# Stepwise mutation of a minibinder against a Listeria helix-turn-helix transcriptional regulator

Target sequence: MKFSERLSNLRVDADLSQEQLSEQLNIKQPSYSQYETQRSEPSLMTLSKLCEIFNVSSDYLLGHTNIKTPVNDLLKDETTPEFAIIFNQLSEDDIQKAIDYMQLLIRDKENK

Starting binder sequence: PSELEMKRRTVKILRMLAYILYLRAREKRREAEAAGDEEAAEEFAREAEVLEEVVLLAEEAIKEIEKEIKAEENN

Folding the sequences together gives this model.
Amino acid sequence: MKFSERLSNLRVDADLSQEQLSEQLNIKQPSYSQYETQRSEPSLMTLSKLCEIFNVSSDYLLGHTNIKTPVNDLLKDETTPEFAIIFNQLSEDDIQKAIDYMQLLIRDKENK
Amino acid sequence: PSELEMKRRTVKILRMLAYILYLRAREKRREAEAAGDEEAAEEFAREAEVLEEVVLLAEEAIKEIEKEIKAEENN
Repeated sequence: MKFSERLSNLRVDADLSQEQLSEQLNIKQPSYSQYETQRSEPSLMTLSKLCEIFNVSSDYLLGHTNIKTPVNDLLKDETTPEFAIIFNQLSEDDIQKAIDYMQLLIRDKENK
Repeated sequence: PSELEMKRRTVKILRMLAYILYLRAREKRREAEAAGDEEAAEEFAREAEVLEEVVLLAEEAIKEIEKEIKAEENN
């Protein structure tokens, strides 16, 4: 999915008009409209503001992942210290078994 | 802690595990591509896709559990 499509979807899902989002970005609405129609690319500063407004990673907006949640938000989660203790106890073999199990579960959903 | 709160905690740990392993698979894919090992790169790409899906499913489950917790608190 392209940046322009992801941006449009995020705005619509947040129930924001192009004018409302343009105001949050402190830019003119016609300038914003060009981002959603692929006529212009945002500056790094505008991209950063979009990530903050929608609470998504730049990787998500740029189409490198489907995971919206920034890793820094995950690291701040209250369960992260417990996860770190558990993860440090896992051998490489344990990790491979976990991966294999997750692959099996996903393949079963695909009727295999 | 309630059963719902314990469930939320468990799913959050699973989400973090899947996400860390997803990032690891992406790095292994890049390393395989740099080494010219396209078969390994494809295998790691498929692994990353599965792990990404587990993260997304865990995120949806967390949202549903949080809705259930809120419903019980409002009763």

The target is a helix-turn-helix transcriptional regulator from Listeria, possibly a single domain of it. The site is largely helical, with a hydrophobic surface formed by target L74, L75, F83, F87, I95, I99, M102 and I106. It also includes a loop carrying T65, N66, I67 and T69, and the acidic residues D59, D77, E82 and E92.

The 75-residue binder meets this site with two helices. Helix 1 covers much of the hydrophobic surface and pairs basic side chains with the acids, while helix 2 reaches the loop and the target helix around M102. Each step mutates the current lead, meaning the best design so far. All structures and binding changes come from a computational model assessing predicted interfaces, and none is measured.

Step 1. The starting design receives A18I and E59N. Binder A18 only grazes target M102, and binder E59 hydrogen bonds to target T69. Predicted binding of the mutant is greatly diminished, and both mutations are dropped. No reliable bound arrangement emerges, so the cause is uncertain: isoleucine may crowd a space sized for alanine, or the shorter asparagine may fail to reach the loop.

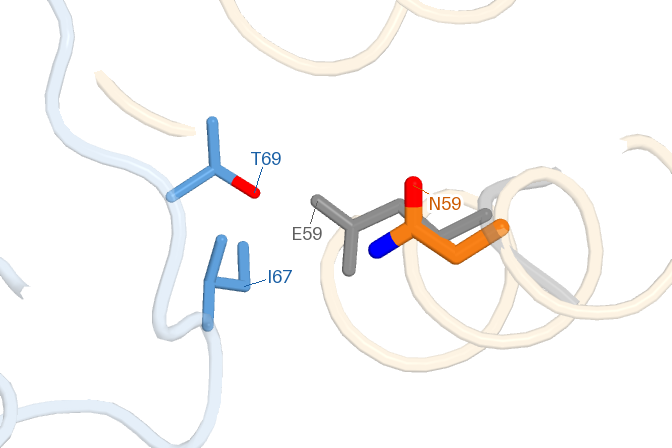
Binder E59N near target I67 and T69, with the old side chain in gray, the new one in orange and target residues in blue. Throughout, dashed lines are the polar contacts of just the one model drawn; only those that persist from model to model count as bonds in the text.

Step 2. The mutations are L17I and E52K. Binder L17 rests against target F83, F87 and M102, while binder E52 lies along target N66 and I67 and hydrogen bonds to T65 and the N66 backbone. Once the pair is introduced, the design is predicted to be a much weaker binder and is set aside. It cannot be placed on the target with confidence. Lysine cannot accept hydrogen bonds as glutamate does, which may loosen the loop contact, although the two mutations are not separated.

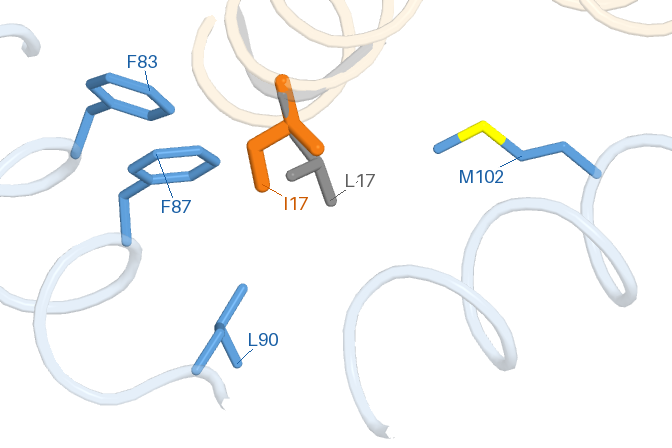
Binder L17I among target F83, F87, L90 and M102.

Step 3. K12G and M16G alter successive turns of helix 1. Binder K12 touches target T79 and forms a salt bridge with D77, and binder M16 sits against target L74, L75 and F83. This variant is expected to bind far less tightly than the current lead, which stays. Its binding mode is unresolved. Glycine removes both side chains and is a poor helix former, so packing and helix stability may suffer together.

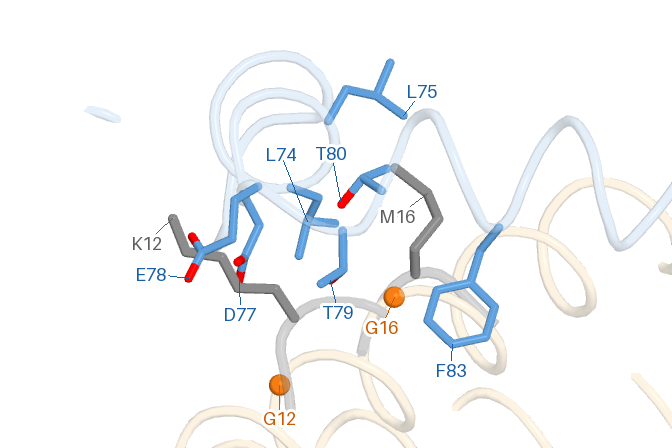
Binder M16G and K12G beside target L74, L75, D77, T79 and F83.

Step 4. K12T and R24K change binder residues that form salt bridges with target D77 and E92, respectively. Modelled binding after these mutations is reduced, and neither is kept. The model settles on no dependable complex. Threonine lacks the charge and reach of lysine, and lysine offers fewer hydrogen bond donors than arginine, so either could weaken the pairing with the target's acids.

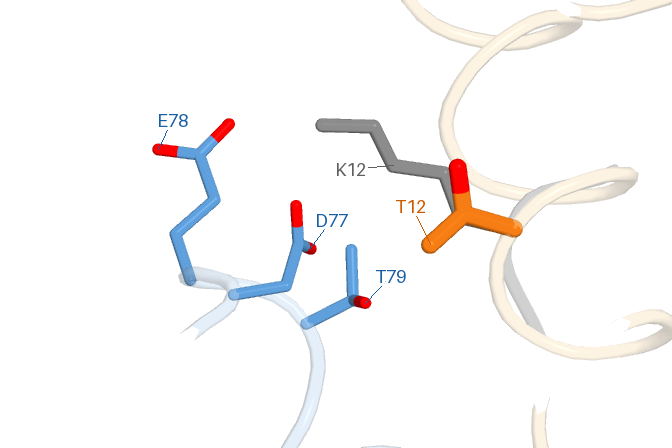
Binder K12T next to target D77, E78 and T79.

Step 5. Helix 2 receives E47P and E52H. Binder E47 leans on target I99, and binder E52 hydrogen bonds to the target loop at T65 and N66. The mutant shows diminished binding in the prediction and is discarded. Its position on the target is uncertain. Proline probably disturbs the helix, and histidine may not reproduce the glutamate's hydrogen bonds.

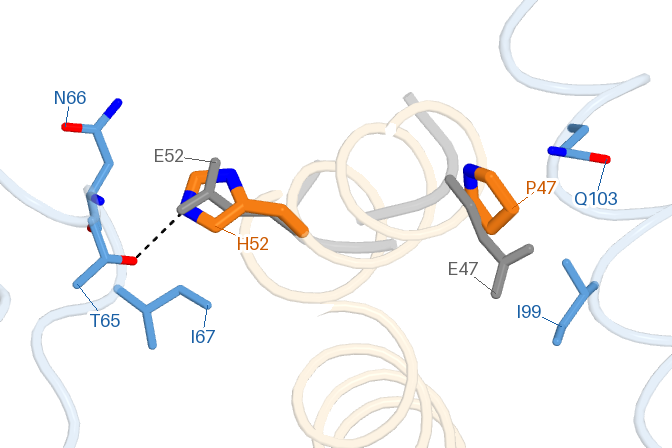
Binder E52H and E47P with target T65, N66, I67, I99 and Q103.

Step 6. M16S replaces the binder methionine lying on target L74, L75 and F83, and E59F replaces the glutamate bonded to target T69. With both introduced, the design becomes a weaker binder in the model, so the current lead stands. Binder S16 retains only target F83, while binder F59 trades the hydrogen bond for packing against target T69 and L74. Binder R15 also loses contact with target L74. Serine is probably too short for this patch, though E59F may share the cost.

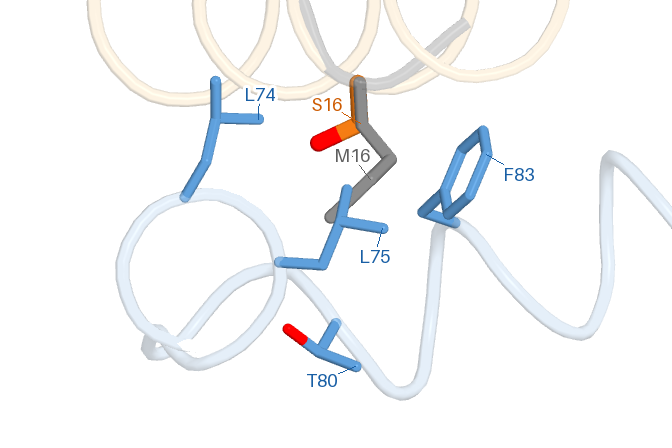
Binder M16S facing target L74, L75, T80 and F83.

Step 7. R9L, R15A and V50Q are made together. Binder R9 and R15 form salt bridges with target E82 and D77, respectively, and binder V50 nestles among target M102, Q103 and I106. The variant is predicted to bind much less tightly than the current lead and is not retained. No trustworthy pose is available to explain this. Removing two positive charges near acidic residues and placing a polar amide on a largely hydrophobic patch are both plausible causes.

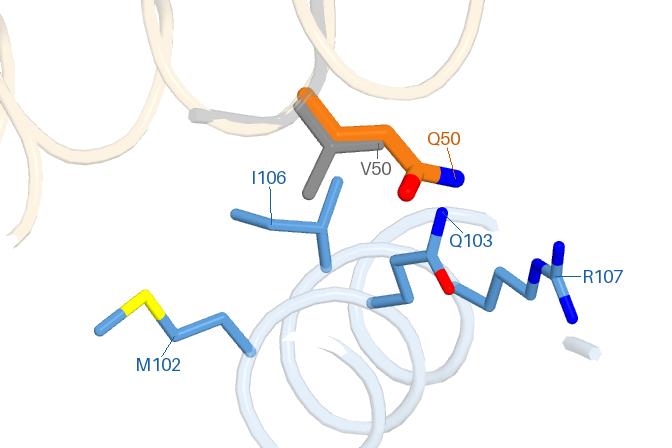
Binder V50Q, laid onto the earlier design's pose, near target M102, Q103, I106 and R107.

Step 8. The mutations are I20M and L21W. Binder I20 contacts target F83 and F87, and binder L21 contacts target I95 and I99. Computed binding after the change is reduced, leaving the starting design as the current lead. Both positions keep their partners, and binder W21 adds contact with target E92 and a hydrogen bond to Q96. However, binder E47 loses target I99, and binder V50 and E53 lose target I106, suggesting that the bulky indole shifts how helix 2 sits.

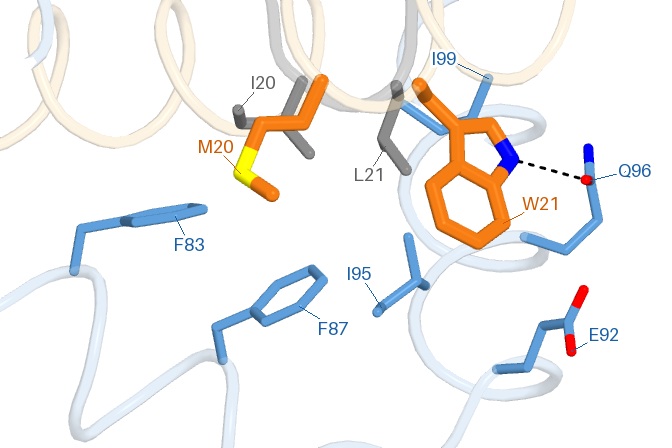
Binder L21W and I20M against target F83, F87, E92, I95, Q96 and I99.

Step 9. A25Q in helix 1 and E43K in helix 2 change residues with no consistent target contact. Predicted binding of the mutant is enhanced, and it becomes the current lead. Binder Q25 takes over target I99 from binder L21, while binder K43 just brushes target Q96. New hydrogen bonds join binder Y19 to the target T69 backbone and binder E47 to target Q96, although E47 now lies near the like-charged target D100. The longer glutamine probably extends the interface, and the charge reversal may suit an acidic site, but neither is tested alone.

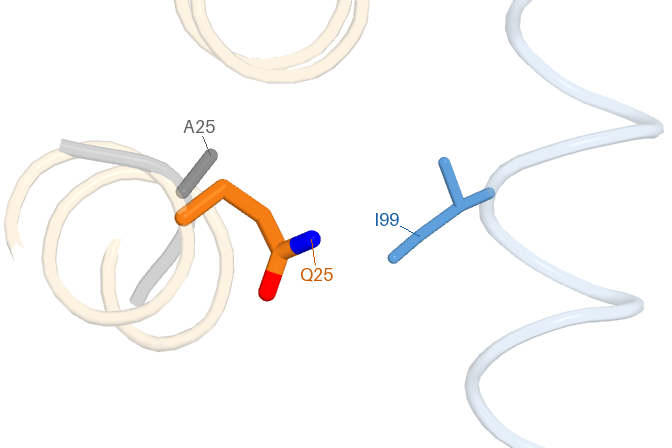
Binder A25Q beside target I99.

Step 10. R9K and L21F follow. Binder R9 touches target T79 and pairs with E82, and binder L21 now lies on target F87 and I95. Once these are introduced, the design is a weaker predicted binder, and both are dropped. Binder K9 keeps the arginine's contacts, and binder F21 spreads onto target L90, A98, I99 and M102 as well, but binder Y19 loses its hydrogen bond to the target backbone. As with tryptophan, a ring at position 21 may gain local contact at the expense of fit elsewhere.

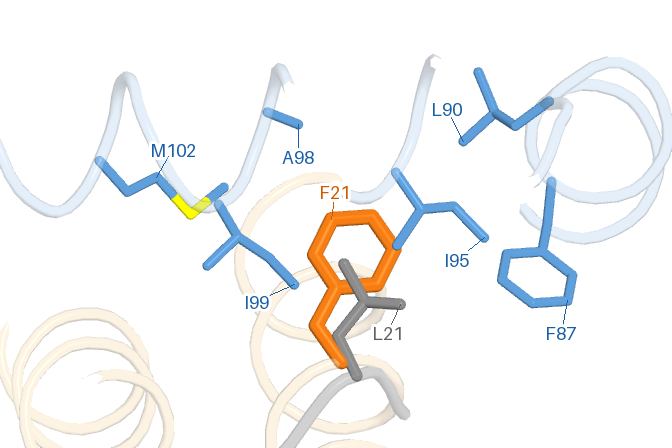
Binder L21F among target F87, L90, I95, A98, I99 and M102.

Step 11. I20F changes the binder residue facing target F83 and F87, and E38K changes one with no stable contact. The variant may well bind less tightly than the current lead, according to the model, and is left behind. Binder F20 meets target L75 and F83 but not F87, and binder K38 stays out of the interface. These contacts do not clearly explain the result.

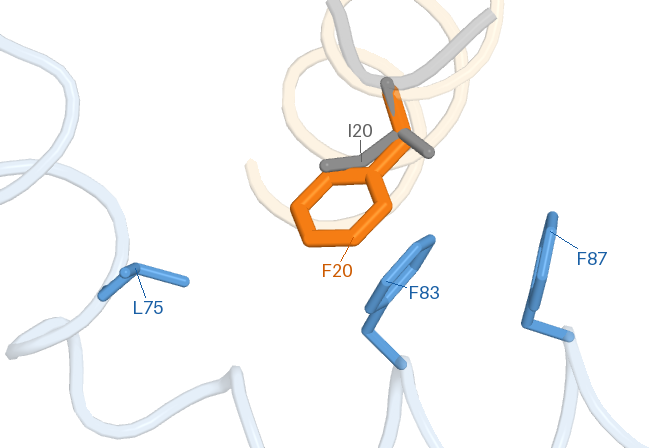
Binder I20F near target L75, F83 and F87.

Step 12. M16K, I20F and L21I are combined in helix 1. In the current lead, M16 touches target L74, T80 and F83, I20 faces target F83 and F87, and L21 touches target F87 and I95. Modelled binding after these mutations is improved, and all three are carried forward. Binder K16 keeps the methionine's packing, hydrogen bonds to target T79 and the L74 backbone, and replaces binder K12 in the salt bridge with target D77. Binder F20 spans target V71, L75, F83 and F87, and binder I21 covers target I95 and I99. Lysine plausibly fits because its hydrocarbon stem packs while its charged tip reaches polar partners. F20 packs more broadly than in step 11, so its value may depend on its neighbours.

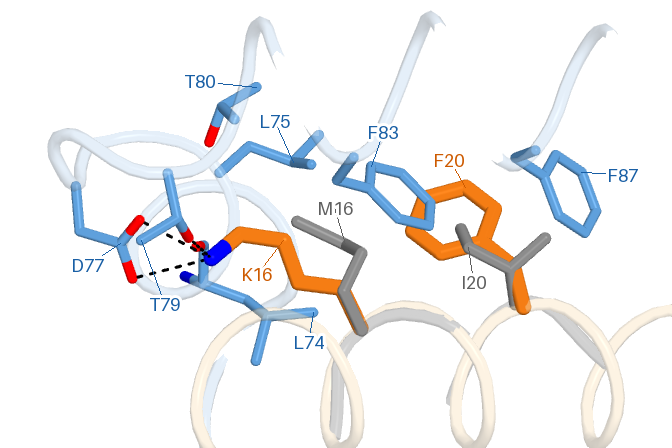
Binder M16K and I20F with target L74, L75, D77, T79, T80, F83 and F87.

Step 13. L17I is paired with V54F. Binder L17 contacts target F83, I86 and F87, and binder V54 contacts target M102. The mutant's predicted binding is roughly preserved, and the current lead is unchanged. Binder I17 keeps both target phenylalanines but loses I86, binder F54 stays on target M102, and binder I21 gains target F87. This apparent tolerance points toward E52K as the main problem in step 2, although the background differs.

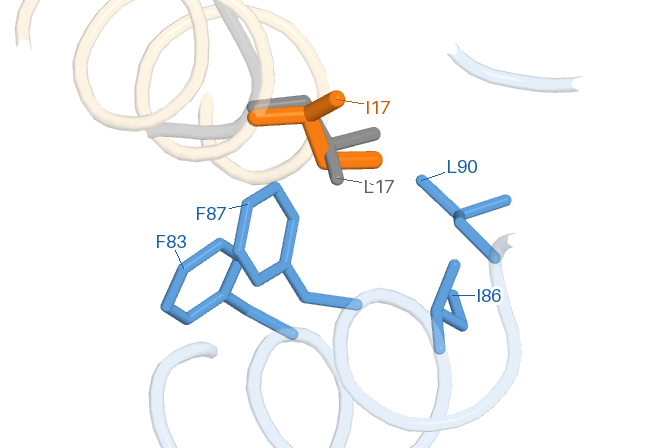
Binder L17I beside target F83, I86, F87 and L90.

Step 14. The mutations are Y22V and Q25W. Binder Y22 hydrogen bonds to target T65 and lies against I67, and binder Q25 rests on target I99. With the pair in place, the design is expected to be a weaker binder and is not adopted. Binder W25 reaches target I95 and I99, but binder V22 makes no lasting contact, and the salt bridge from binder R26 to target D59 disappears. Losing the tyrosine's hold on the loop probably outweighs any added packing.

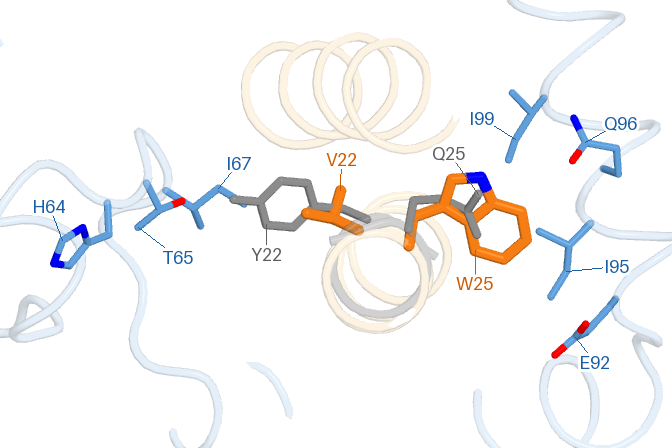
Binder Q25W and Y22V with target T65, I67, I95 and I99.

Step 15. I13T changes a binder residue seated on target T79, E82 and F83, and L57K changes one that skims target I106 and K109. In the prediction, this variant binds less tightly than the current lead, which is retained. Binder K57 packs against target I106, but binder T13 scarcely reaches the target, and binder R9, K12 and L17 lose their interactions with target E82, T79 and I86, respectively, the first a salt bridge. The smaller, polar threonine may seat this end of helix 1 less well.

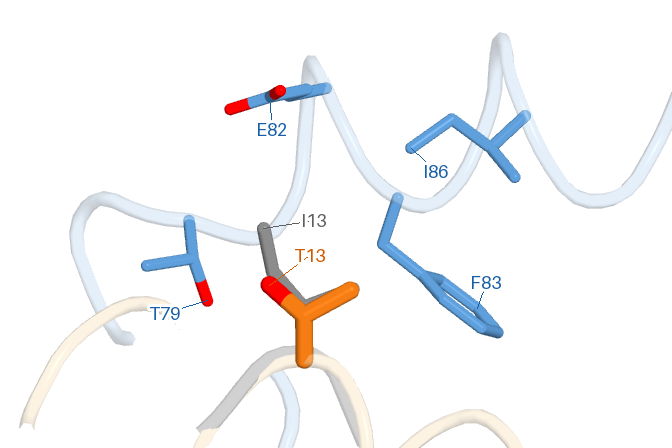
Binder I13T facing target T79, E82, F83 and I86.

Step 16. I13H and I21V replace two binder isoleucines, the first on target T79, E82 and F83 and the second on target I95 and I99. Computed binding afterwards is reduced, and neither mutation is kept. Both new residues retain those partners, yet binder K16, L17 and L51 lose contact with target L75, I86 and M102, respectively. A more polar histidine and a smaller valine may touch the same residues while fitting them less closely.

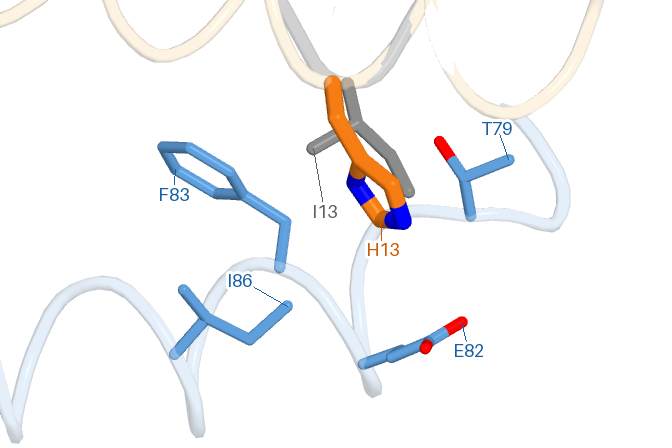
Binder I13H near target T79, E82, F83 and I86.

Step 17. R15H is made with E53K. Binder R15 lies on target L74 and forms a salt bridge with D77, and binder E53 lies on target I106. Predicted binding of the mutant is enhanced, and it becomes the current lead. Binder H15 keeps target L74 without the salt bridge, while binder K53 keeps target I106 and pairs with E110. Binder Y19 regains its hydrogen bond to the target T69 backbone, and binder F20 adds target L74. The charge reversal beside target E110 is a likely contributor, though its effect is not separated from that of R15H.

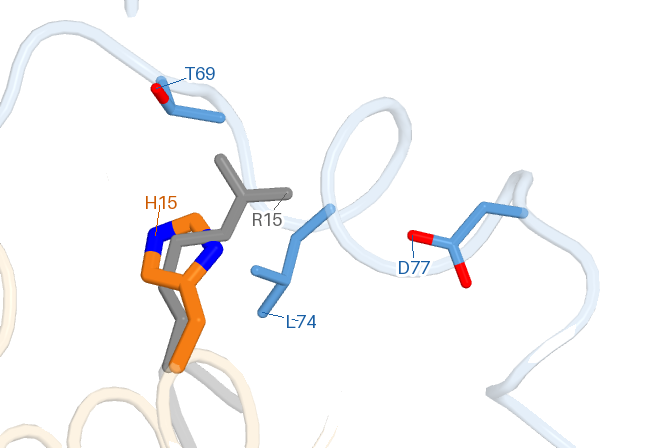
Binder R15H with target T69, L74 and D77.

The best design overall is that of step 17, which carries R15H, M16K, I20F, L21I, A25Q, E43K and E53K. It is predicted to bind far better than the starting design, with a confidently modelled interface.

Final binder sequence: PSELEMKRRTVKILHKLAYFIYLRQREKRREAEAAGDEEAAEKFAREAEVLEKVVLLAEEAIKEIEKEIKAEENN

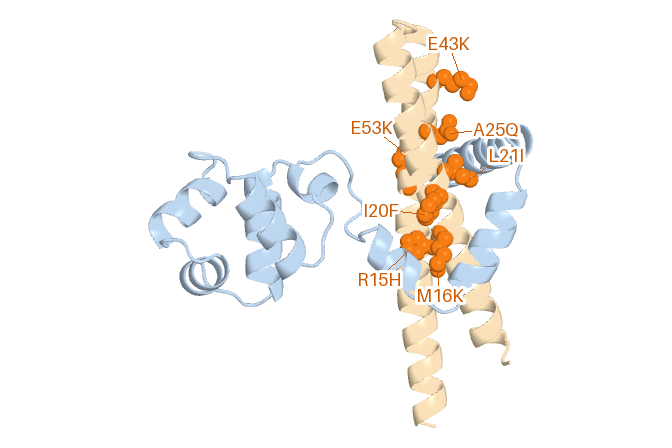
The whole final complex, with the target in pale blue, the binder in pale orange and side chains that differ from the start as orange spheres.

Because mutations are always made in groups, the preferences at single positions are inferences. The predictions favor a hydrophobic centre on binder helix 1: isoleucine at 13, leucine or isoleucine at 17, and phenylalanine at 20 when accompanied by K16 and I21, together covering the target from L74 to I99. Binder position 16 appears to need a long side chain, with lysine supplying both packing and polar bonds. Binder Q25 extends the contact on target I99, and nonpolar residues at binder 50, 51 and 54 cover target M102 and its neighbours.

Around this centre, the predictions favor basic binder residues at 9, 12, 16, 24, 26 and 53, facing target E82, E78, D77, E92, D59 and E110, respectively. They also favor keeping binder Y19, Y22, E52 and E59 as hydrogen bond partners for the target loop. They disfavor designs with glycine or proline at these helical contacts, short side chains at binder 12, 16 or 22, polar ones at 13 or 50, aromatic rings at 21, or lysine or histidine at 52.